The target is an Rrf2 family transcriptional regulator from Phycisphaerae, possibly a single domain of it: MKVSKRTEYGVRAIVQLARQWPQNFVQSKDLAKKEHLPTKFLESILLALRRGGFLESKIGREGGYKLARPPSEISVGDIIRRLEGRLANREGKMGDNLSLGEVAVFLLNERLTRATNEVLDAVTLEQLVEHVNKASNQQLEMYYI
The starting binder is an 83-residue helical minibinder: SAFDKAEEVLDEAHDLQDEVLEFAKKTKKDTDKLAELDLKVEMLKDELQEAVKKKDEKKAEKTAKKLEKVMKEMEKELEKVKQ

Co-folded model of the target and the binder:
Amino acid sequence: MKVSKRTEYGVRAIVQLARQWPQNFVQSKDLAKKEHLPTKFLESILLALRRGGFLESKIGREGGYKLARPPSEISVGDIIRRLEGRLANREGKMGDNLSLGEVAVFLLNERLTRATNEVLDAVTLEQLVEHVNKASNQQLEMYYI
Amino acid sequence: SAFDKAEEVLDEAHDLQDEVLEFAKKTKKDTDKLAELDLKVEMLKDELQEAVKKKDEKKAEKTAKKLEKVMKEMEKELEKVKQ
Repeated sequence: MKVSKRTEYGVRAIVQLARQWPQNFVQSKDLAKKEHLPTKFLESILLALRRGGFLESKIGREGGYKLARPPSEISVGDIIRRLEGRLANREGKMGDNLSLGEVAVFLLNERLTRATNEVLDAVTLEQLVEHVNKASNQQLEMYYI
Repeated sequence: SAFDKAEEVLDEAHDLQDEVLEFAKKTKKDTDKLAELDLKVEMLKDELQEAVKKKDEKKAEKTAKKLEKVMKEMEKELEKVKQ
């Protein structure tokens, strides 16, 4: 399974926003700088997340984006499905007149899709951020020996 | 079928957006038009996915055509900016 660049960038952005929850709207310029992304393309991604119900926005100097709900209430699976649009929607039906080999590939893909969704639906944004914080602390400790 | 075509167009949009994002990250050229087109593609993808989910064949077909048109515009703009 291949994750799009939009999904990668969207996950990087929403993790940054989750680290600052419950406070602070973050401007897209600041997110783009932190994550080294073109600002206007990040805006497209942030709008997609807002339309999906994950973010709220505010206009003005103190505006920007922030999470619409606590990170503990946001599924990583839901984020990825919003950004990819295919992960949960790959509940395909077996086509007609498939060869034996095509049936085998279909069944394998169904199993992989189910396993992927189960893993991602079991992880909240809060848990993801916690893991990121732990990994980042370990990385910093290695640098300052 | 219209839904098979819709899935194909969604996949192609996905790949094109990835190519554009990678180019935009690396270039110092003005990519504002590409960003505008990317937003249109994302909105049409959302509309197309909704039509497929609701099994609305006519809307899926119409939206897929709109999405293909914007994708062609994005491809042209990408070629222009690369040169």

Rrf2 proteins are bacterial transcription factors that bind DNA. The binder sat on a site built from three stretches of the target: Ser4 to Tyr9, Pro38 to Arg51, and Arg82 to Arg90. The site is strongly basic, with Lys5, Arg6, Lys40, Arg51, Arg82, Arg86 and Arg90. Between the charges lie greasy or aromatic surfaces, chiefly Tyr9, Phe41, Ile45, Leu47 and Leu87, while Glu43 and Glu84 are the acidic exceptions. Two binder helices covered the site. In the starting design, helix 1 placed Leu21 against target Lys5, Arg6, Tyr9 and Phe41, and helix 2 placed Glu42 in a salt bridge with target Arg6. Every structure, and every gain, loss or tie described here, was computed, not measured.

The first candidate was K25M, near the end of helix 1. It was a better predicted binder than the starting design and became the current lead. Binder Lys25 had sat close to target Arg12, two positive charges side by side. Met25 instead rested against target Tyr9 and Pro38. The likely reason is that an uncharged, greasy side chain suits this pocket edge better than a second positive charge. The gain came even though the model no longer showed salt bridges from binder Glu22 to Lys5 and from binder Asp38 to Arg6.

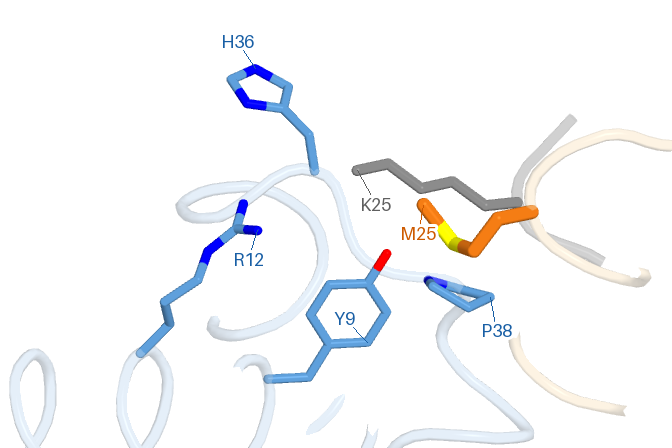
Close-up of K25M, with the old side chain in gray, the new one in orange and target residues Tyr9, Arg12, His36 and Pro38 in blue. Throughout, dashed lines are the polar contacts of just the one model drawn; the discussion ignores those that don't recur across predictions.

The next candidate, E42I + K45R + D46E, changed three neighbouring positions on helix 2. It was a far poorer predicted binder, so the current lead stayed. Binder Glu42 had formed a salt bridge with target Arg6 and touched Ser44, Leu47 and Ala48. Ile42 still touched Arg6 and Ser44 but could not pair with the arginine's charge. Arg45 made only slight contact with Glu84 and Gly85, and Glu46 kept the salt bridge of Asp46 with Arg51 while adding one with Arg82. The loss of negative charge opposite Arg6 may explain much of the drop, though the three substitutions were not separated.

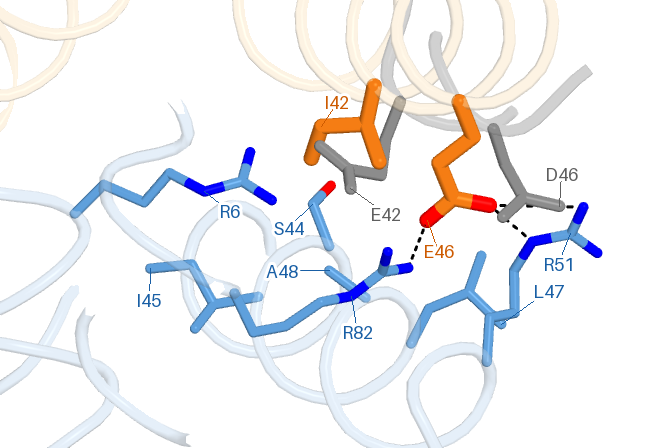
Close-up of E42I and D46E, with target residues Arg6, Ser44, Ile45, Leu47, Ala48, Arg51 and Arg82.

D32Q, at the start of helix 2, was predicted to bind about as well as the current lead, and it was not carried forward. Binder Asp32 had made a salt bridge with target Lys40, whereas the neutral Gln32 only grazed that lysine. This suggests the salt bridge added little to predicted binding.

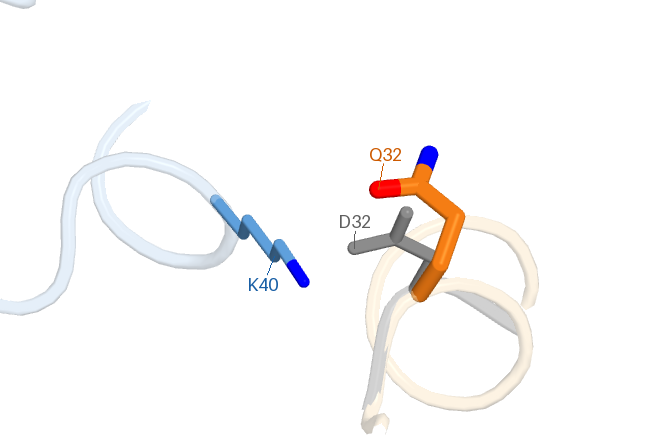
Close-up of D32Q, with target residue Lys40.

L10F + D11N + L39M combined two substitutions on helix 1 with one on helix 2. The modelled interface improved, and this candidate became the current lead. Binder Leu10 had made no lasting contact, while Phe10 lay against target Arg86 and Leu87. Asn11 kept the contact of Asp11 with Arg86, and its side chain added a hydrogen bond to the backbone of Leu87. Met39 touched Glu43 as well as Ser44, which Leu39 had already reached. An aromatic ring can cover both a greasy side chain and an arginine, which may be part of the gain, but the share of each substitution is unknown.

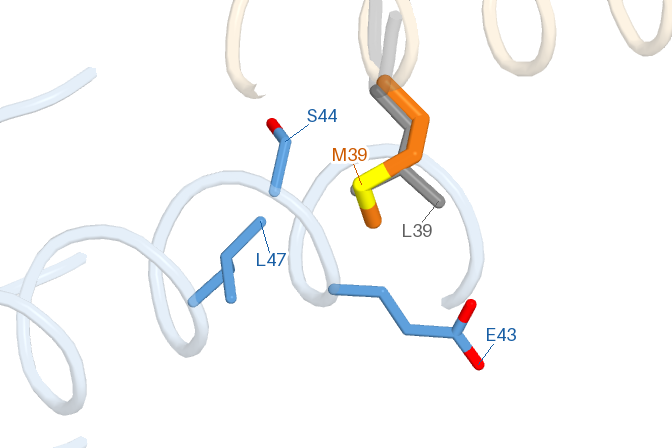
Close-up of L39M, with target residues Glu43, Ser44 and Leu47.

F10I + D18Y + Q49I was predicted to impair binding badly, and the current lead was kept. Ile10 still touched target Leu87 but lost Arg86. Binder Asp18 had hydrogen-bonded to the backbone of Lys5 and Arg6. Tyr18 bonded instead to Ser4, Glu84 and the backbone of Leu83. Gln49 had bonded to Arg82 and touched Leu87, and Ile49 did neither. A plausible reason is that greasy side chains replaced polar or aromatic ones beside arginines, but the candidate does not show which change mattered most.

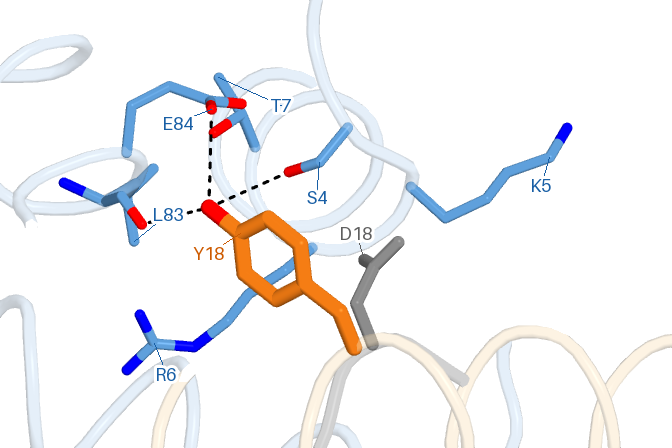
Close-up of D18Y, with target residues Ser4, Lys5, Arg6, Thr7, Leu83 and Glu84.

D15W + D18Y placed two large aromatic residues on helix 1. It too was a far poorer predicted binder, and the current lead stayed. Binder Asp15 had formed a salt bridge with target Arg86, but Trp15 found no stable partner. Tyr18 touched Ser4 and Lys5 without the backbone hydrogen bonds of Asp18. Nearby, binder Asn11 lost its contacts with Arg86 and Leu87. Removing two negative charges from a helix that faces a basic surface probably hurt, although the two effects cannot be told apart.

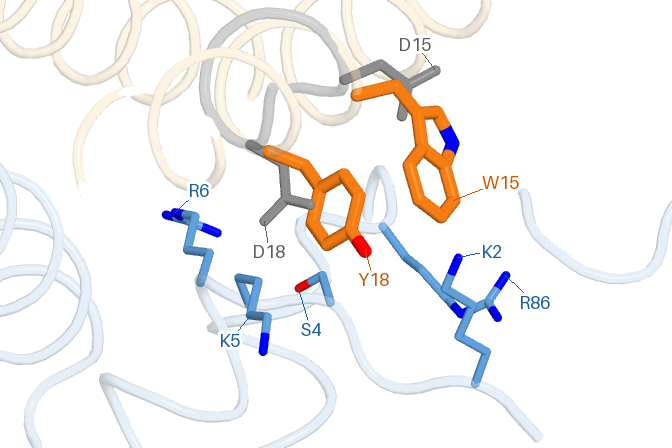
Close-up of D18Y and D15W, with target residues Lys2, Ser4, Lys5, Arg6 and Arg86.

V20M + D32I + L34A changed residues around target Phe41 and Lys40. Predicted affinity fell sharply, and the current lead was retained. Met20 touched Phe41 just as Val20 had, and Ala34 made the same slight contact with it as Leu34. Ile32 lost the salt bridge with Lys40, yet D32Q had lost it too at no clear cost. The contacts therefore do not account for so large a drop.

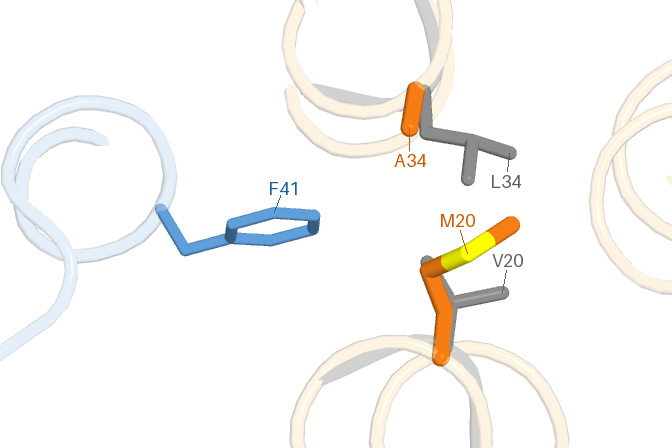
Close-up of V20M and L34A, with target residue Phe41.

E7R + D38E + L48E was a poorer predicted binder, by a plain margin rather than a drastic one, and was dropped. Arg7 kept its contact with target Leu87, hydrogen-bonded to the backbone of Ala88 and formed a salt bridge with Glu91. Glu38 kept the contacts of Asp38 with Phe41 and Ser44, and residue 48 met no part of the target before or after. Swapping a negative for a positive charge near Arg86 and Arg90 may have offset the new bonds, but the contacts do not settle it.

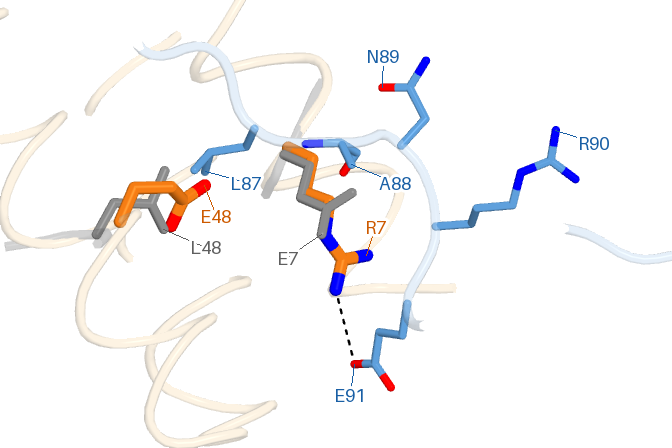
Close-up of E7R and L48E, with target residues Leu87, Ala88, Asn89, Arg90 and Glu91.

D4Q + M43P paired a substitution near the start of helix 1 with a proline in helix 2. The candidate was predicted to improve binding and became the current lead. Gln4 made slight contact with target Arg90, where Asp4 had made none that lasted. Pro43 grazed Leu47 and Arg51, while Met43 had grazed Leu47 alone. Binder Met39 also gained contact with Leu47, but Asp18 lost its hydrogen bonds to the backbone of Lys5 and Arg6. These small, mixed changes do not explain the gain, and proline is usually a poor fit inside a helix, so it should not be read as a general rule.

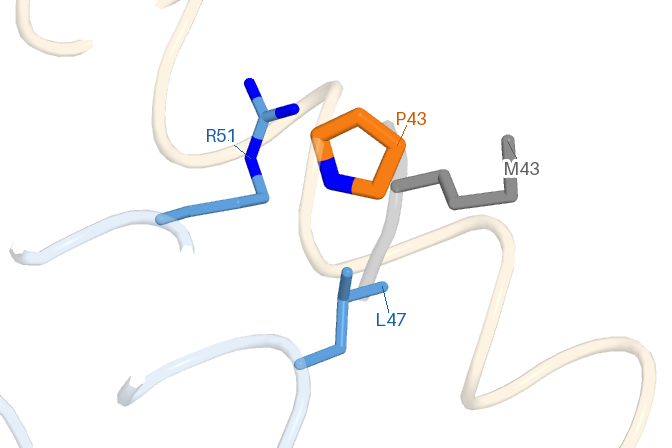
Close-up of M43P, with target residues Leu47 and Arg51.

F3L, near the start of helix 1, left predicted binding about the same, and the current lead was unchanged. Neither Phe3 nor Leu3 made lasting contact with the target, which fits the flat result.

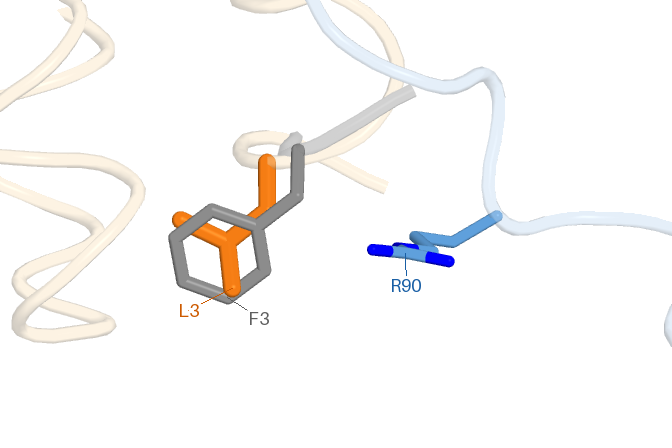
Close-up of F3L, with target residue Arg90.

Q49K, on helix 2, also made no clear difference to predicted affinity and was not carried forward. Both Gln49 and Lys49 lay against target Leu87. The long, flexible part of either side chain can probably make this contact, so the added charge mattered little.

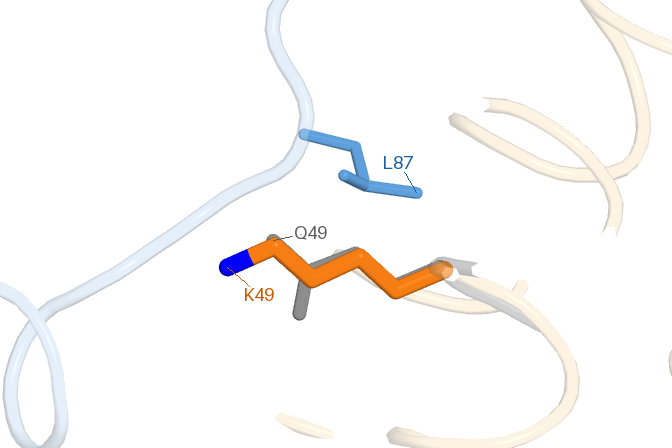
Close-up of Q49K, with target residue Leu87.

E42Y + P43S returned to the middle of helix 2. It was expected to reduce affinity greatly, and the current lead stayed. Tyr42 hydrogen-bonded to target Arg6 and touched Arg6, Ser44 and Ala48, but it replaced the salt bridge that Glu42 had made with Arg6. Ser43 touched only Arg51, and lightly. As with Ile42, the missing negative charge is a reasonable suspect, although undoing Pro43 may have contributed.

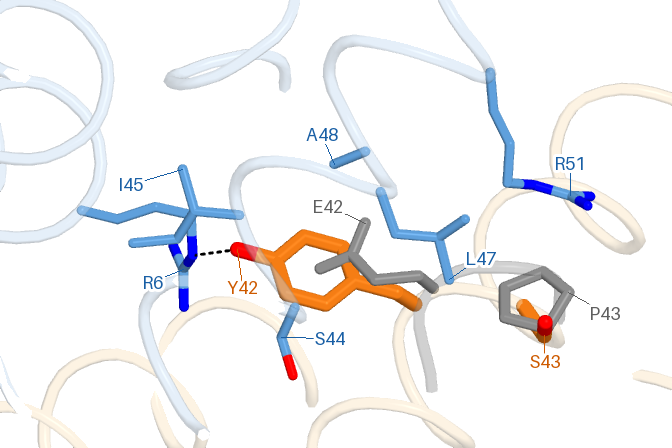
Close-up of E42Y and P43S, with target residues Arg6, Ser44, Ile45, Leu47, Ala48 and Arg51.

F10Y, on helix 1, matched the current lead in predicted binding and did not replace it. Tyr10 rested against target Arg86 and Leu87, exactly as Phe10 had. The aromatic ring appears to be what counts here, with the extra hydroxyl making little difference.

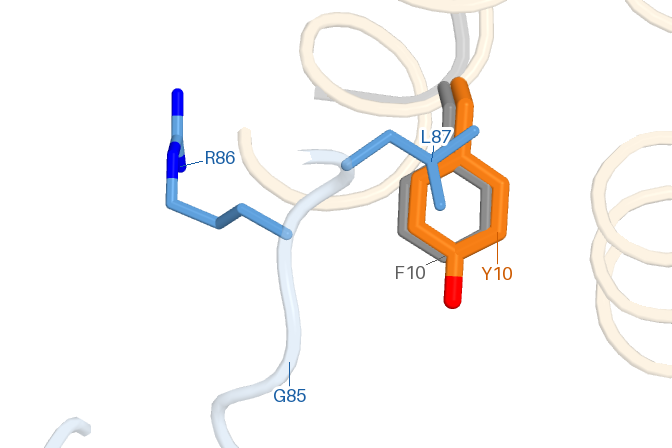
Close-up of F10Y, with target residues Gly85, Arg86 and Leu87.

N11F + L21V + D38R altered three contact positions together. It was a far poorer predicted binder, and the current lead was kept. The model did not settle on a reliable placement, so no new contacts can be described. What was put at risk is clear: the contacts of Asn11 with target Arg86 and Leu87, of Leu21 with Lys5, Arg6, Tyr9 and Phe41, and of Asp38 with Phe41 and Ser44. Shrinking the central Leu21 and adding a positive charge to face a basic site are both possible causes.

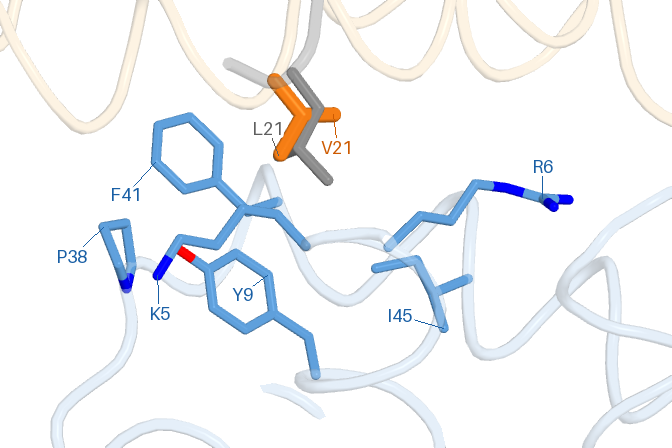
Close-up of L21V, with target residues Lys5, Arg6, Tyr9, Pro38, Phe41 and Ile45.

E7R + V20T + E42R reversed two negative charges and made one greasy residue polar. The modelled interface deteriorated severely, and the current lead stayed. Arg42 hydrogen-bonded to target Ser44 but sat close to Arg6, where Glu42 had made a salt bridge. Arg7 exchanged a salt bridge with Arg90 for one with Glu91, and Thr20 still touched Phe41. Repulsion between Arg42 and Arg6 is the simplest explanation, though the candidate does not isolate it.

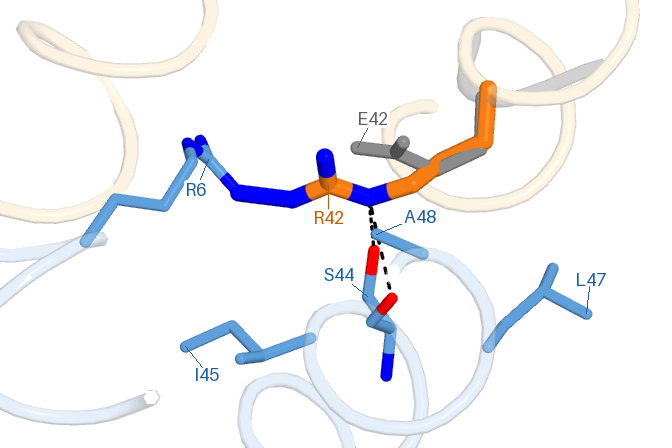
Close-up of E42R, with target residues Arg6, Ser44, Ile45, Leu47 and Ala48.

H14K + L21W + Q49K placed two substitutions on helix 1 and brought back Lys49 on helix 2. It was a better predicted binder and became the current lead. Trp21 kept every contact of Leu21, with target Lys5, Arg6, Tyr9 and Phe41, and added Ile45. Lys14 formed a salt bridge with Glu84, although it also sat near the like charge of Arg86. Lys49 touched Leu87 as Gln49 had, and it had been neutral when tried alone. The larger aromatic surface of Trp21 probably helped, but its share cannot be separated from that of Lys14.

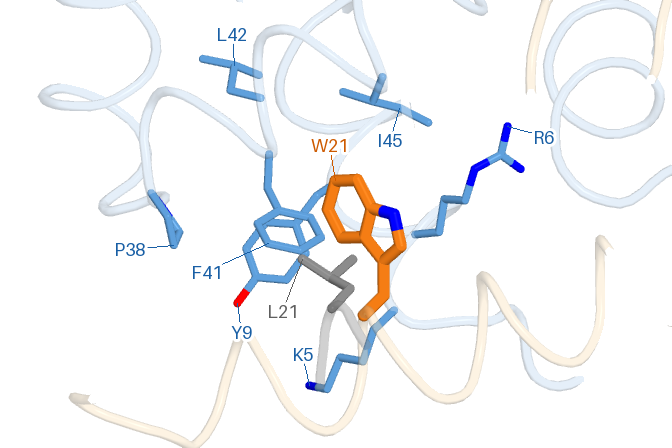
Close-up of L21W, with target residues Lys5, Arg6, Tyr9, Pro38, Phe41, Leu42 and Ile45.

E7V + F10W + L34A was predicted to bind less well than the current lead and was not adopted. Val7 still touched target Leu87, Ala88 and Asn89, and Trp10 added Gly85 to the contacts of Phe10 with Arg86 and Leu87. Ala34 still reached Phe41. Elsewhere, binder Lys14 lost contact with Arg86, and Val20 lost Phe41. The wider ring at position 10 evidently did not make up for the rest, and the loss of charge at position 7 may have contributed.

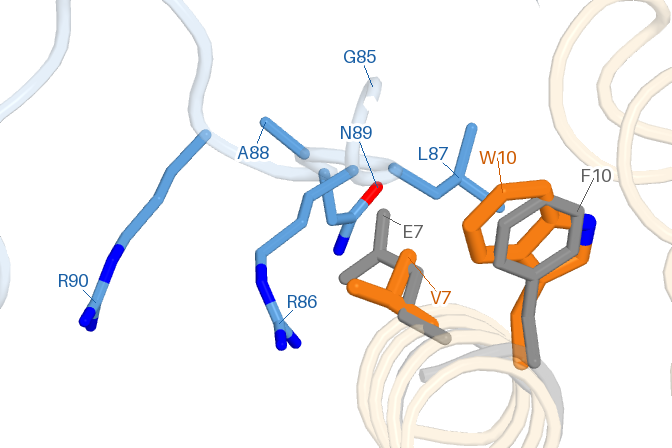
Close-up of E7V and F10W, with target residues Gly85, Arg86, Leu87, Ala88, Asn89 and Arg90.

The best design overall was the candidate that introduced Lys14, Trp21 and Lys49, a far better predicted binder than the starting design: SAFQKAEEVFNEAKDLQDEVWEFAMKTKKDTDKLAELDMKVEPLKDELKEAVKKKDEKKAEKTAKKLEKVMKEMEKELEKVKQ

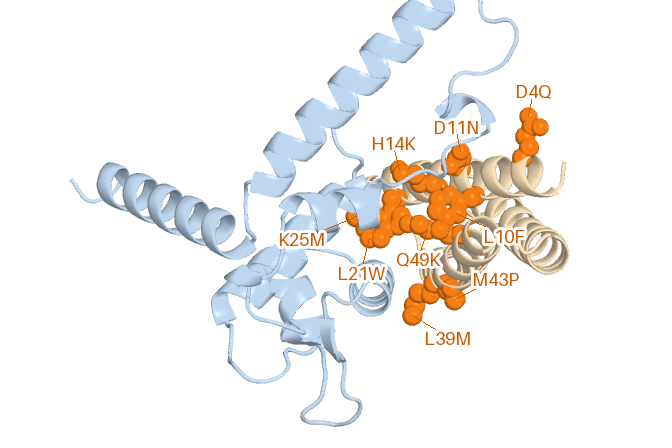
The whole final complex, with the target in pale blue, the binder in pale orange and the side chains that differ from the start as orange spheres.

The predictions favor a binder that lays greasy and aromatic side chains over this target's exposed hydrophobic patches and keeps negative charges opposite its arginines. Position 21 is the center of helix 1: it calls for a large side chain, and Trp spans Lys5, Arg6, Tyr9, Phe41 and Ile45. Position 25 favors a greasy residue such as Met beside Tyr9 and Pro38, the clearest single lesson because that substitution was tested alone. Position 10 suits Phe or Tyr against Arg86 and Leu87, while Ile and Trp appeared only in candidates that lost.

Glu42 is best kept for Arg6, since Ile, Tyr and Arg there all came with large predicted losses, though always alongside other substitutions. With the same caution, Asp15 is worth keeping for Arg86, Asp18 for the area around Ser4 and Lys5, and Glu7 for the stretch from Leu87 to Asn89. Lys14 can work where Glu84 is in reach to pair with it. Positions 3, 32 and 49 tolerated the single changes tried, so they offer little to gain at the interface. The main things to avoid are positive charges facing Arg6, bulky aromatics in place of the helix 1 aspartates, and several changes at once to contacts that already work.